Biochemist: The target is a Sel1 repeat family protein from Pseudomonas: MNYLAISLLFMLSSHAEAQLDAQQKIAKNEGIILYNQYKATSAISFLTIAAEAGDAEAQYYLGEALRAKNHYMNIAARKWYEASAGQNYLYAMVQLGRIEHDLCDISNECPASQKAPIDWLNQAKQLAQQKANAGDAEAMYIMYEITLDDTWLERSATSGNALAQYWLATSLKQGEGFLLP

The starting design is a 68-residue minibinder: MVKLTDDDQDFLEKVKAKIRSEDDPEEREKIADKAVRSLKDSSQPGQNVPEKMAAIRSELQEVIREQQ

A model of the two together, with the target as the first chain:
Amino acid sequence: MNYLAISLLFMLSSHAEAQLDAQQKIAKNEGIILYNQYKATSAISFLTIAAEAGDAEAQYYLGEALRAKNHYMNIAARKWYEASAGQNYLYAMVQLGRIEHDLCDISNECPASQKAPIDWLNQAKQLAQQKANAGDAEAMYIMYEITLDDTWLERSATSGNALAQYWLATSLKQGEGFLLP
Amino acid sequence: MVKLTDDDQDFLEKVKAKIRSEDDPEEREKIADKAVRSLKDSSQPGQNVPEKMAAIRSELQEVIREQQ
């Protein structure tokens, strides 16, 4: 293979979403199951397989799992959030957009950033807003995460988004809600 | 009463130490607010996250009162 063919393959590979082989799909699914069972440490090795293959969703969940123990942004989690957000995964953009409110800056543990947090939130909003206006419940949830406008939370829950339903139900159950001062 | 995990408790103790070492009352409140937000942003739905947030905030406000 000549140098020009190798360069072209790299360029094409960098612009396409990753496709997982069968074993990578199995690892991704196992990692997400373990994560959802509150076994974030156990999920890491499985999620890493799919994340290294370039899967944006696995990269996001790997970032979540790596952050779960210490509760603030760290270098390892940020790396995977940035890889995921670079592929337009909206939840990863939201996590990167929140870093200026993260405790990491008080502990001098904030990783260096490719992009300012507000730029990530603006990019996520640009991608989500028309879908949310058109009734996409997940995009509505993302709009809530960006704006903290409870109207988006209520619309998302009514449209069937499970995360929105969880947060809304928790707020109503307590009477004070999780956003009370 | 929500039960904090060992990792949650380790996090909480680090935050308490940071508040105790901070001389500025406004910065103590900012540290507490950031800690609650960091816990929320790193936690999974269905782990009693609102209850954990409230418990952490209550303990951190107690430490702040001790500094006044």

Where do they meet?

Structural biologist: The binder's first two helices lie against target His71, Tyr72, Arg98 and Leu103. The following loop and the start of its third helix reach target Tyr35, Tyr38, Tyr166 and Trp167. All structures and outcomes here are computed, not measured.

Biochemist: Does the D8K+K40R mutant improve on the start?

Structural biologist: No, predicted binding declines. Binder Asp8 hydrogen-bonds to target His71, and Lys40 rests on target Phe178, near Arg98. The mutant has no reliable pose, and the two replacements cannot be separated.

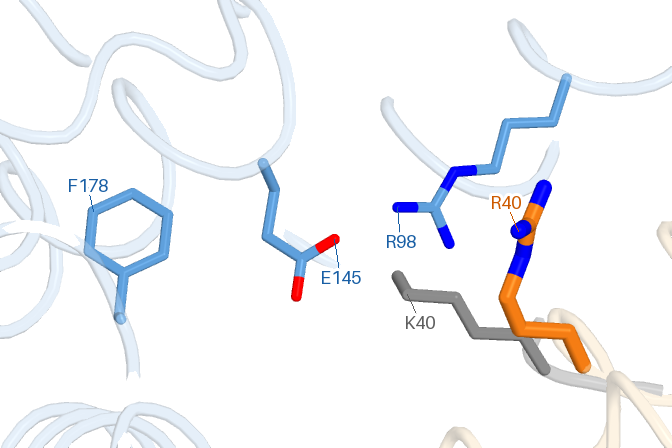
K40R near target Arg98, Glu145 and Phe178, with the old side chain gray, the new one orange and target residues blue. The close-ups each come from a single predicted structure, whose polar contacts are dashed; the text counts only contacts that most of the models share.

Biochemist: What does A35V do?

Structural biologist: It impairs predicted binding. In helix 2, valine presses on target Leu103, which alanine only grazes. But the binder shifts and, despite some new contacts, loses the hydrogen bonds from its Asp8 and Ser38 to target His71 and Leu103. There may be little spare room.

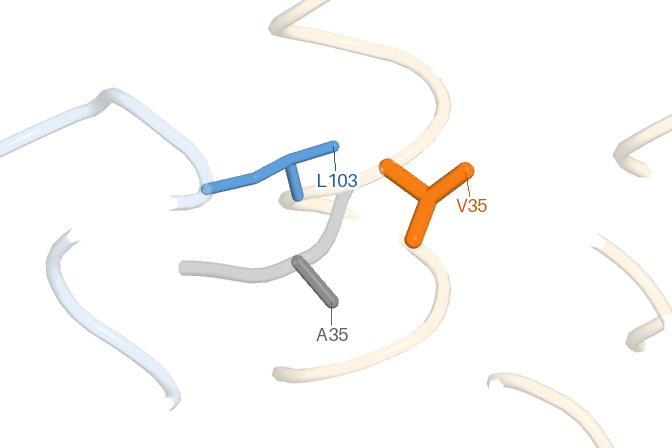
A35V beside target Leu103.

Biochemist: How does R37A+Q47L affect binding strength?

Structural biologist: Predicted strength falls sharply. Binder Arg37 in helix 2 skims target His101, while Gln47 in the loop lies on target Tyr38. No dependable pose emerges to show which replacement matters.

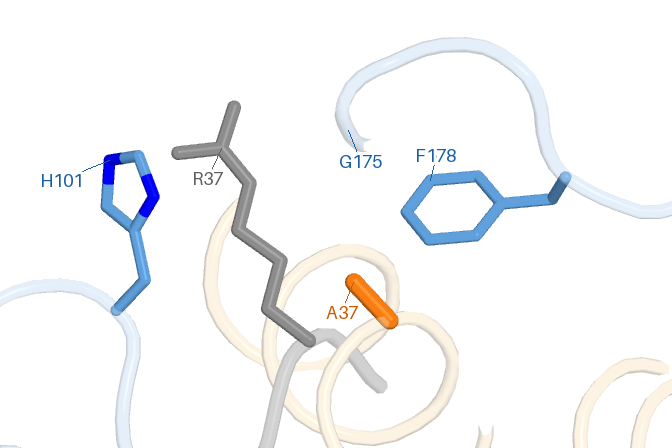
R37A with target His101 and Phe178.

Biochemist: Is S38A+P45H favourable?

Structural biologist: No, it is predicted to be unfavourable. Alanine lacks the hydroxyl that binder Ser38 offers the backbone of target Leu103, and histidine replaces a loop proline nestled against target Leu163 and Tyr166. Either could contribute, and the pose is uncertain.

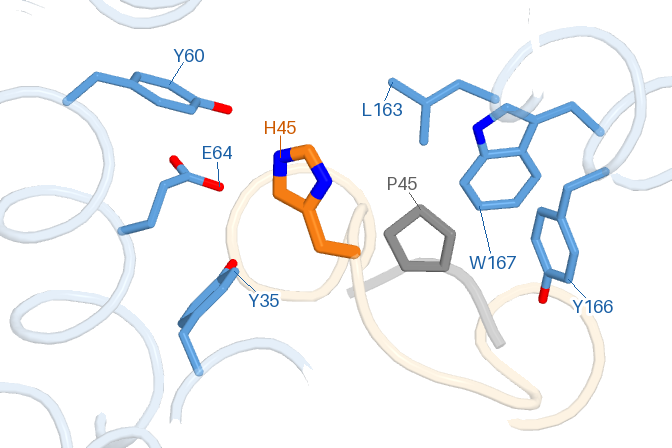
P45H, overlaid on the earlier pose, with target Leu163, Tyr166 and Trp167.

Biochemist: Does P45S bind better than the best design so far?

Structural biologist: No, predicted binding declines steeply, with no trustworthy pose. Proline probably both stiffens the loop and supplies a nonpolar surface for target Leu163 and Tyr166, jobs that serine does poorly.

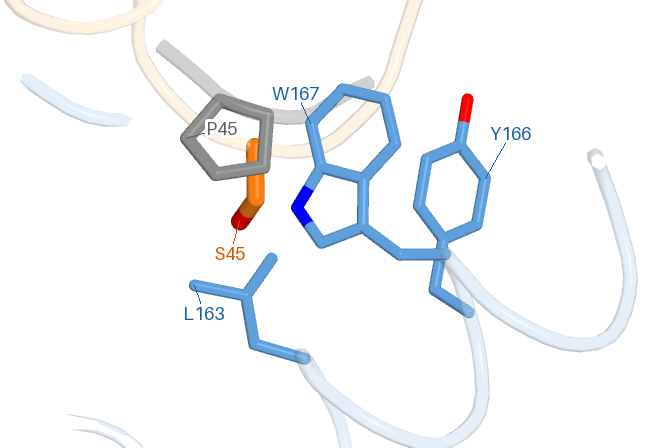
P45S with target Leu163, Tyr166 and Trp167.

Biochemist: What does K40E do?

Structural biologist: It severely impairs modelled binding, leaving the pose unresolved. Binder Lys40 sits near the like charge of target Arg98, so simple charge pairing would favour glutamate. Lysine's packing on target Phe178 may matter more, or nearby target Glu145 may repel an acid.

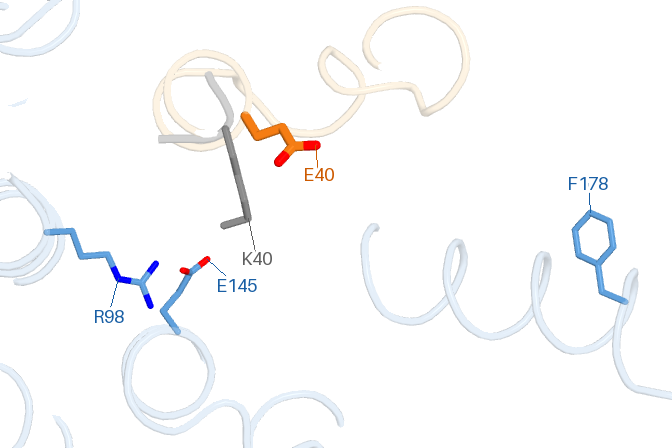
K40E among target Arg98, Glu145 and Phe178.

Biochemist: What is the impact of Q44Y?

Structural biologist: Predicted binding strength decreases, with no clear pose. In the binder's loop, Gln44 lies against target Tyr35 and Tyr38 and hydrogen-bonds to the Tyr35 backbone. A bulky ring probably cannot reproduce that fit.

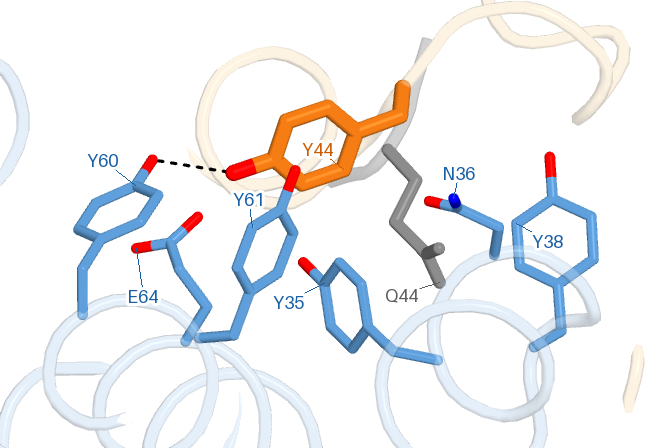
Q44Y with target Tyr35 and Tyr38.

Biochemist: Is Q47L+P50Q favourable?

Structural biologist: No, the prediction is unfavourable. Binder Leu47 only brushes target Tyr38, where glutamine packed, while Gln50 in helix 3 keeps proline's contacts with target Trp167 and Thr170. Binder Ser38 also trades its bond to target Leu103 for others. Neither replacement can be singled out, and the start remains the best design so far.

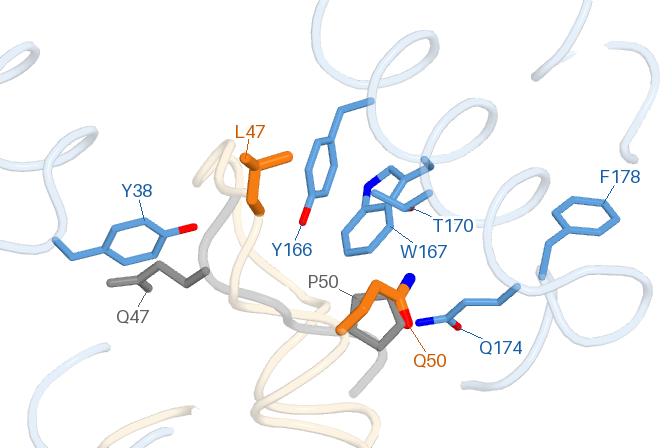
Q47L+P50Q with target Tyr38, Tyr166, Trp167 and Thr170.

Biochemist: Does F11A improve binding?

Structural biologist: No, predicted binding drops greatly, and no convincing pose remains. From helix 1, binder Phe11 spans target His71, Tyr72 and Leu103. A methyl group would leave much of that space empty.

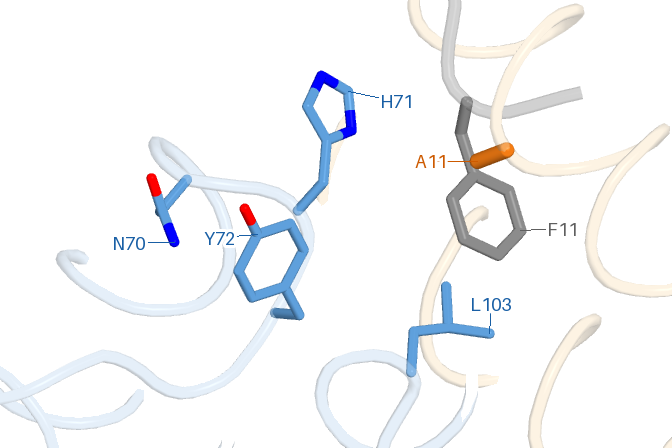
F11A facing target His71, Tyr72 and Leu103.

Biochemist: What does F11Q do?

Structural biologist: It greatly impairs predicted binding, again without a settled pose. Glutamine is longer than alanine but polar and flexible, so this patch seems to need a broad hydrophobic face.

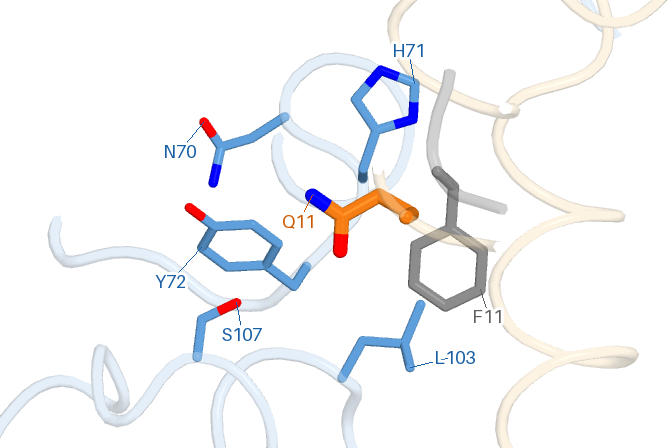
F11Q facing target His71, Tyr72 and Leu103.

Biochemist: How does R37F affect binding strength?

Structural biologist: Predicted strength increases greatly. Where arginine scarcely reaches target His101, the ring packs against target Arg98, His101 and Asp102. Binder Asp41 gains a salt bridge to target Arg67, though it loses a backbone bond to target Gln95. A flat, neutral group plausibly suits the space beside Arg98 better than another positive charge. This becomes the best design so far.

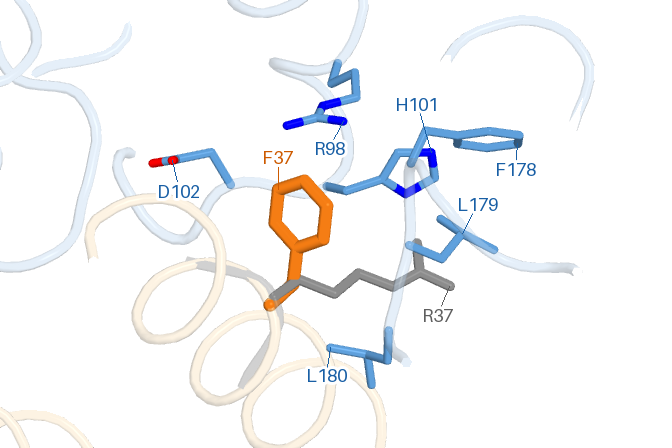
R37F with target Arg98, His101 and Asp102.

Biochemist: Is F37Y favourable on that background?

Structural biologist: It is predicted to be neutral. Tyrosine still packs on target Arg98 and His101 and adds a hydrogen bond to Arg98, but loses the Asp102 contact. The shared ring appears to be what counts, and Phe37 stays.

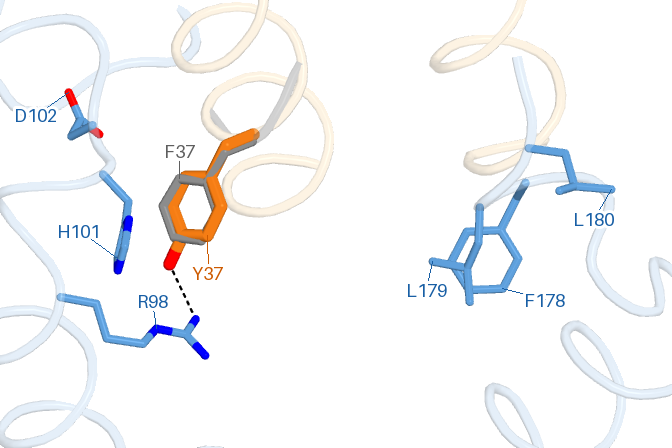
F37Y with target Arg98, His101 and Asp102.

Biochemist: Does S42T improve on the best design so far?

Structural biologist: No, computed binding declines. At the end of helix 2, threonine keeps serine's packing on target Arg67 and His71 and its hydrogen bond to His71. However, binder Asp41 loses a backbone bond to Arg67, and Lys34 loses contact with target Asp102. The extra methyl may nudge the helix.

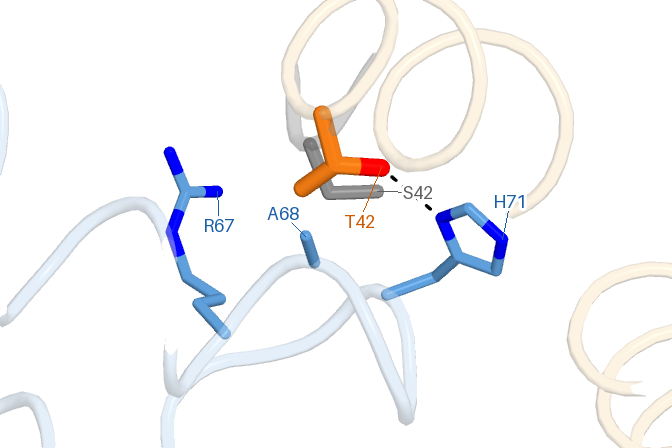
S42T with target Arg67, Ala68 and His71.

Biochemist: What does K34A do?

Structural biologist: It strongly impairs predicted binding. Binder Lys34 stretches along target His101, Asp102 and Leu103, whereas alanine reaches only Leu103. Binder Phe37, Ser38 and Leu39 each lose a contact too, suggesting that the long side chain helps seat helix 2.

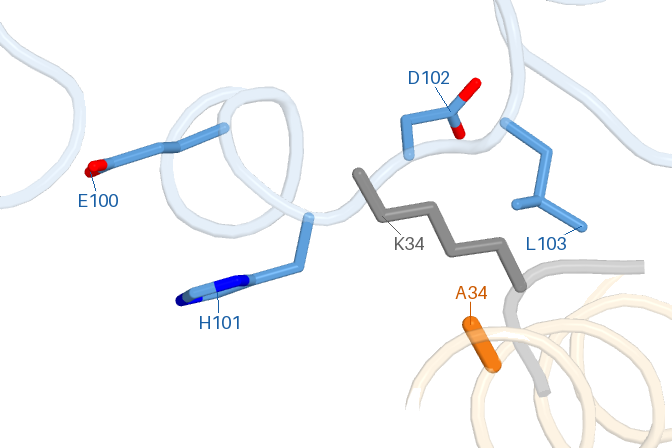
K34A with target His101, Asp102 and Leu103.

Biochemist: What is the impact of D7S+F37Y?

Structural biologist: Predicted binding strength decreases. In helix 1, aspartate packs on target Lys69, but serine makes only glancing contact. Binder Tyr37 bonds to target Arg98 as before. Since F37Y alone is neutral, D7S is the likelier cause.

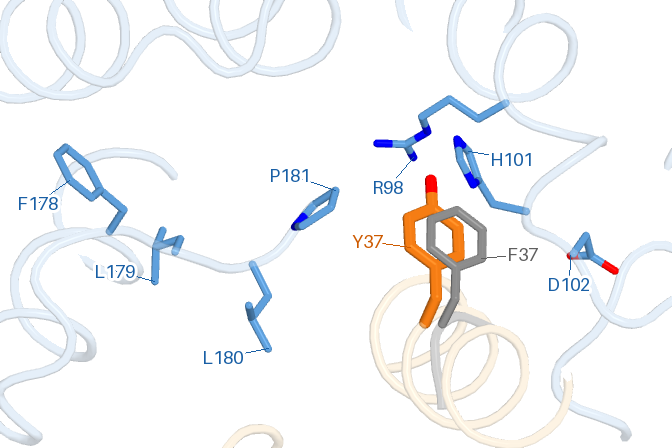
F37Y with target Arg98, His101 and Asp102.

Biochemist: Is D7W+L39F favourable?

Structural biologist: Yes, it is predicted to be favourable. Binder Trp7 covers target Ala68 as well as Lys69, and Phe39 in helix 2 takes over leucine's contact with target His71. Larger rings may bury more surface, though neither can take the credit alone. Both join Phe37 in the best design so far.

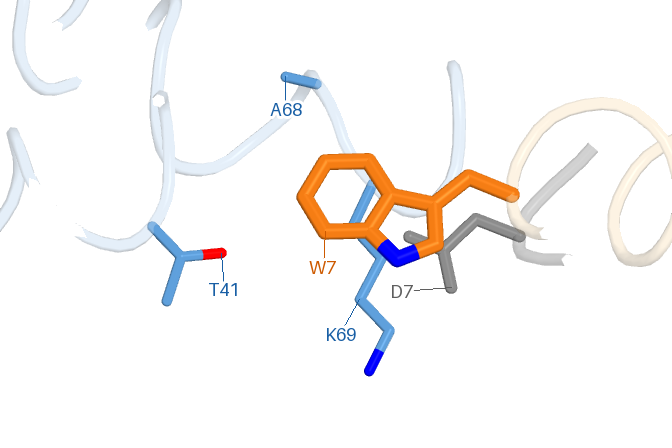
D7W with target Thr41, Ala68 and Lys69.

Biochemist: Does E27R improve binding over that design?

Structural biologist: Yes, predicted binding improves, and the replacement is kept. Early in helix 2, glutamate has no stable target contact. Arginine lies against target Ile106 and hydrogen-bonds to its backbone, probably helped by its greater reach and its ability to donate hydrogen bonds.

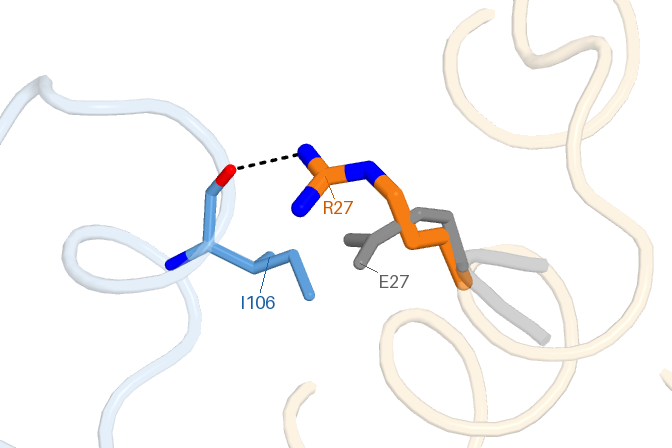
E27R beside target Ile106.

Biochemist: Which design is best overall?

Structural biologist: The one carrying D7W+E27R+R37F+L39F, which has a confidently modelled interface and is predicted to bind far better than the start: MVKLTDWDQDFLEKVKAKIRSEDDPERREKIADKAVFSFKDSSQPGQNVPEKMAAIRSELQEVIREQQ

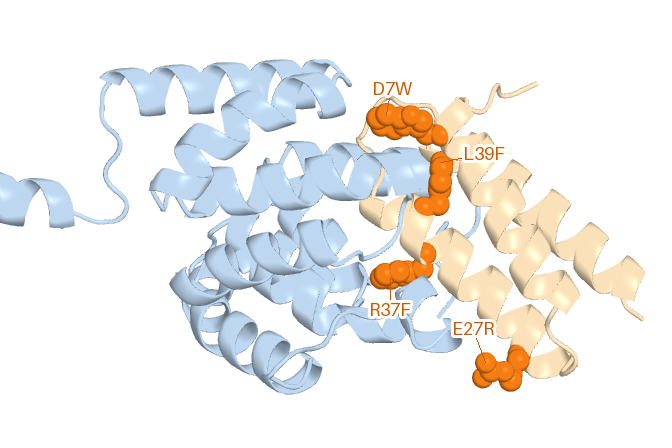
The final complex, with the target pale blue, the binder pale orange and side chains that differ from the start as orange spheres.

Biochemist: So what does this target want from a binder?

Structural biologist: The predictions favour aromatic rings at two binder positions: Phe11 against target His71, Tyr72 and Leu103, and phenylalanine or tyrosine at 37 against target Arg98 and His101. Trp7 and Phe39 help as a pair. Long, basic side chains suit binder positions 27, 34 and 40, with arginine reaching target Ile106, one lysine following target His101 to Leu103, and the other ending up against target Trp167 and Leu179.

They also favour keeping the binder's small Ala35 and Ser42, along with Gln44 and Pro45, which fit the loop against the target's tyrosines. The things to avoid are removing the ring at 11 or the proline at 45, shortening 34, placing an acid at 40, and adding bulk at 35, 42 or 44, even where the local contacts look as good or better.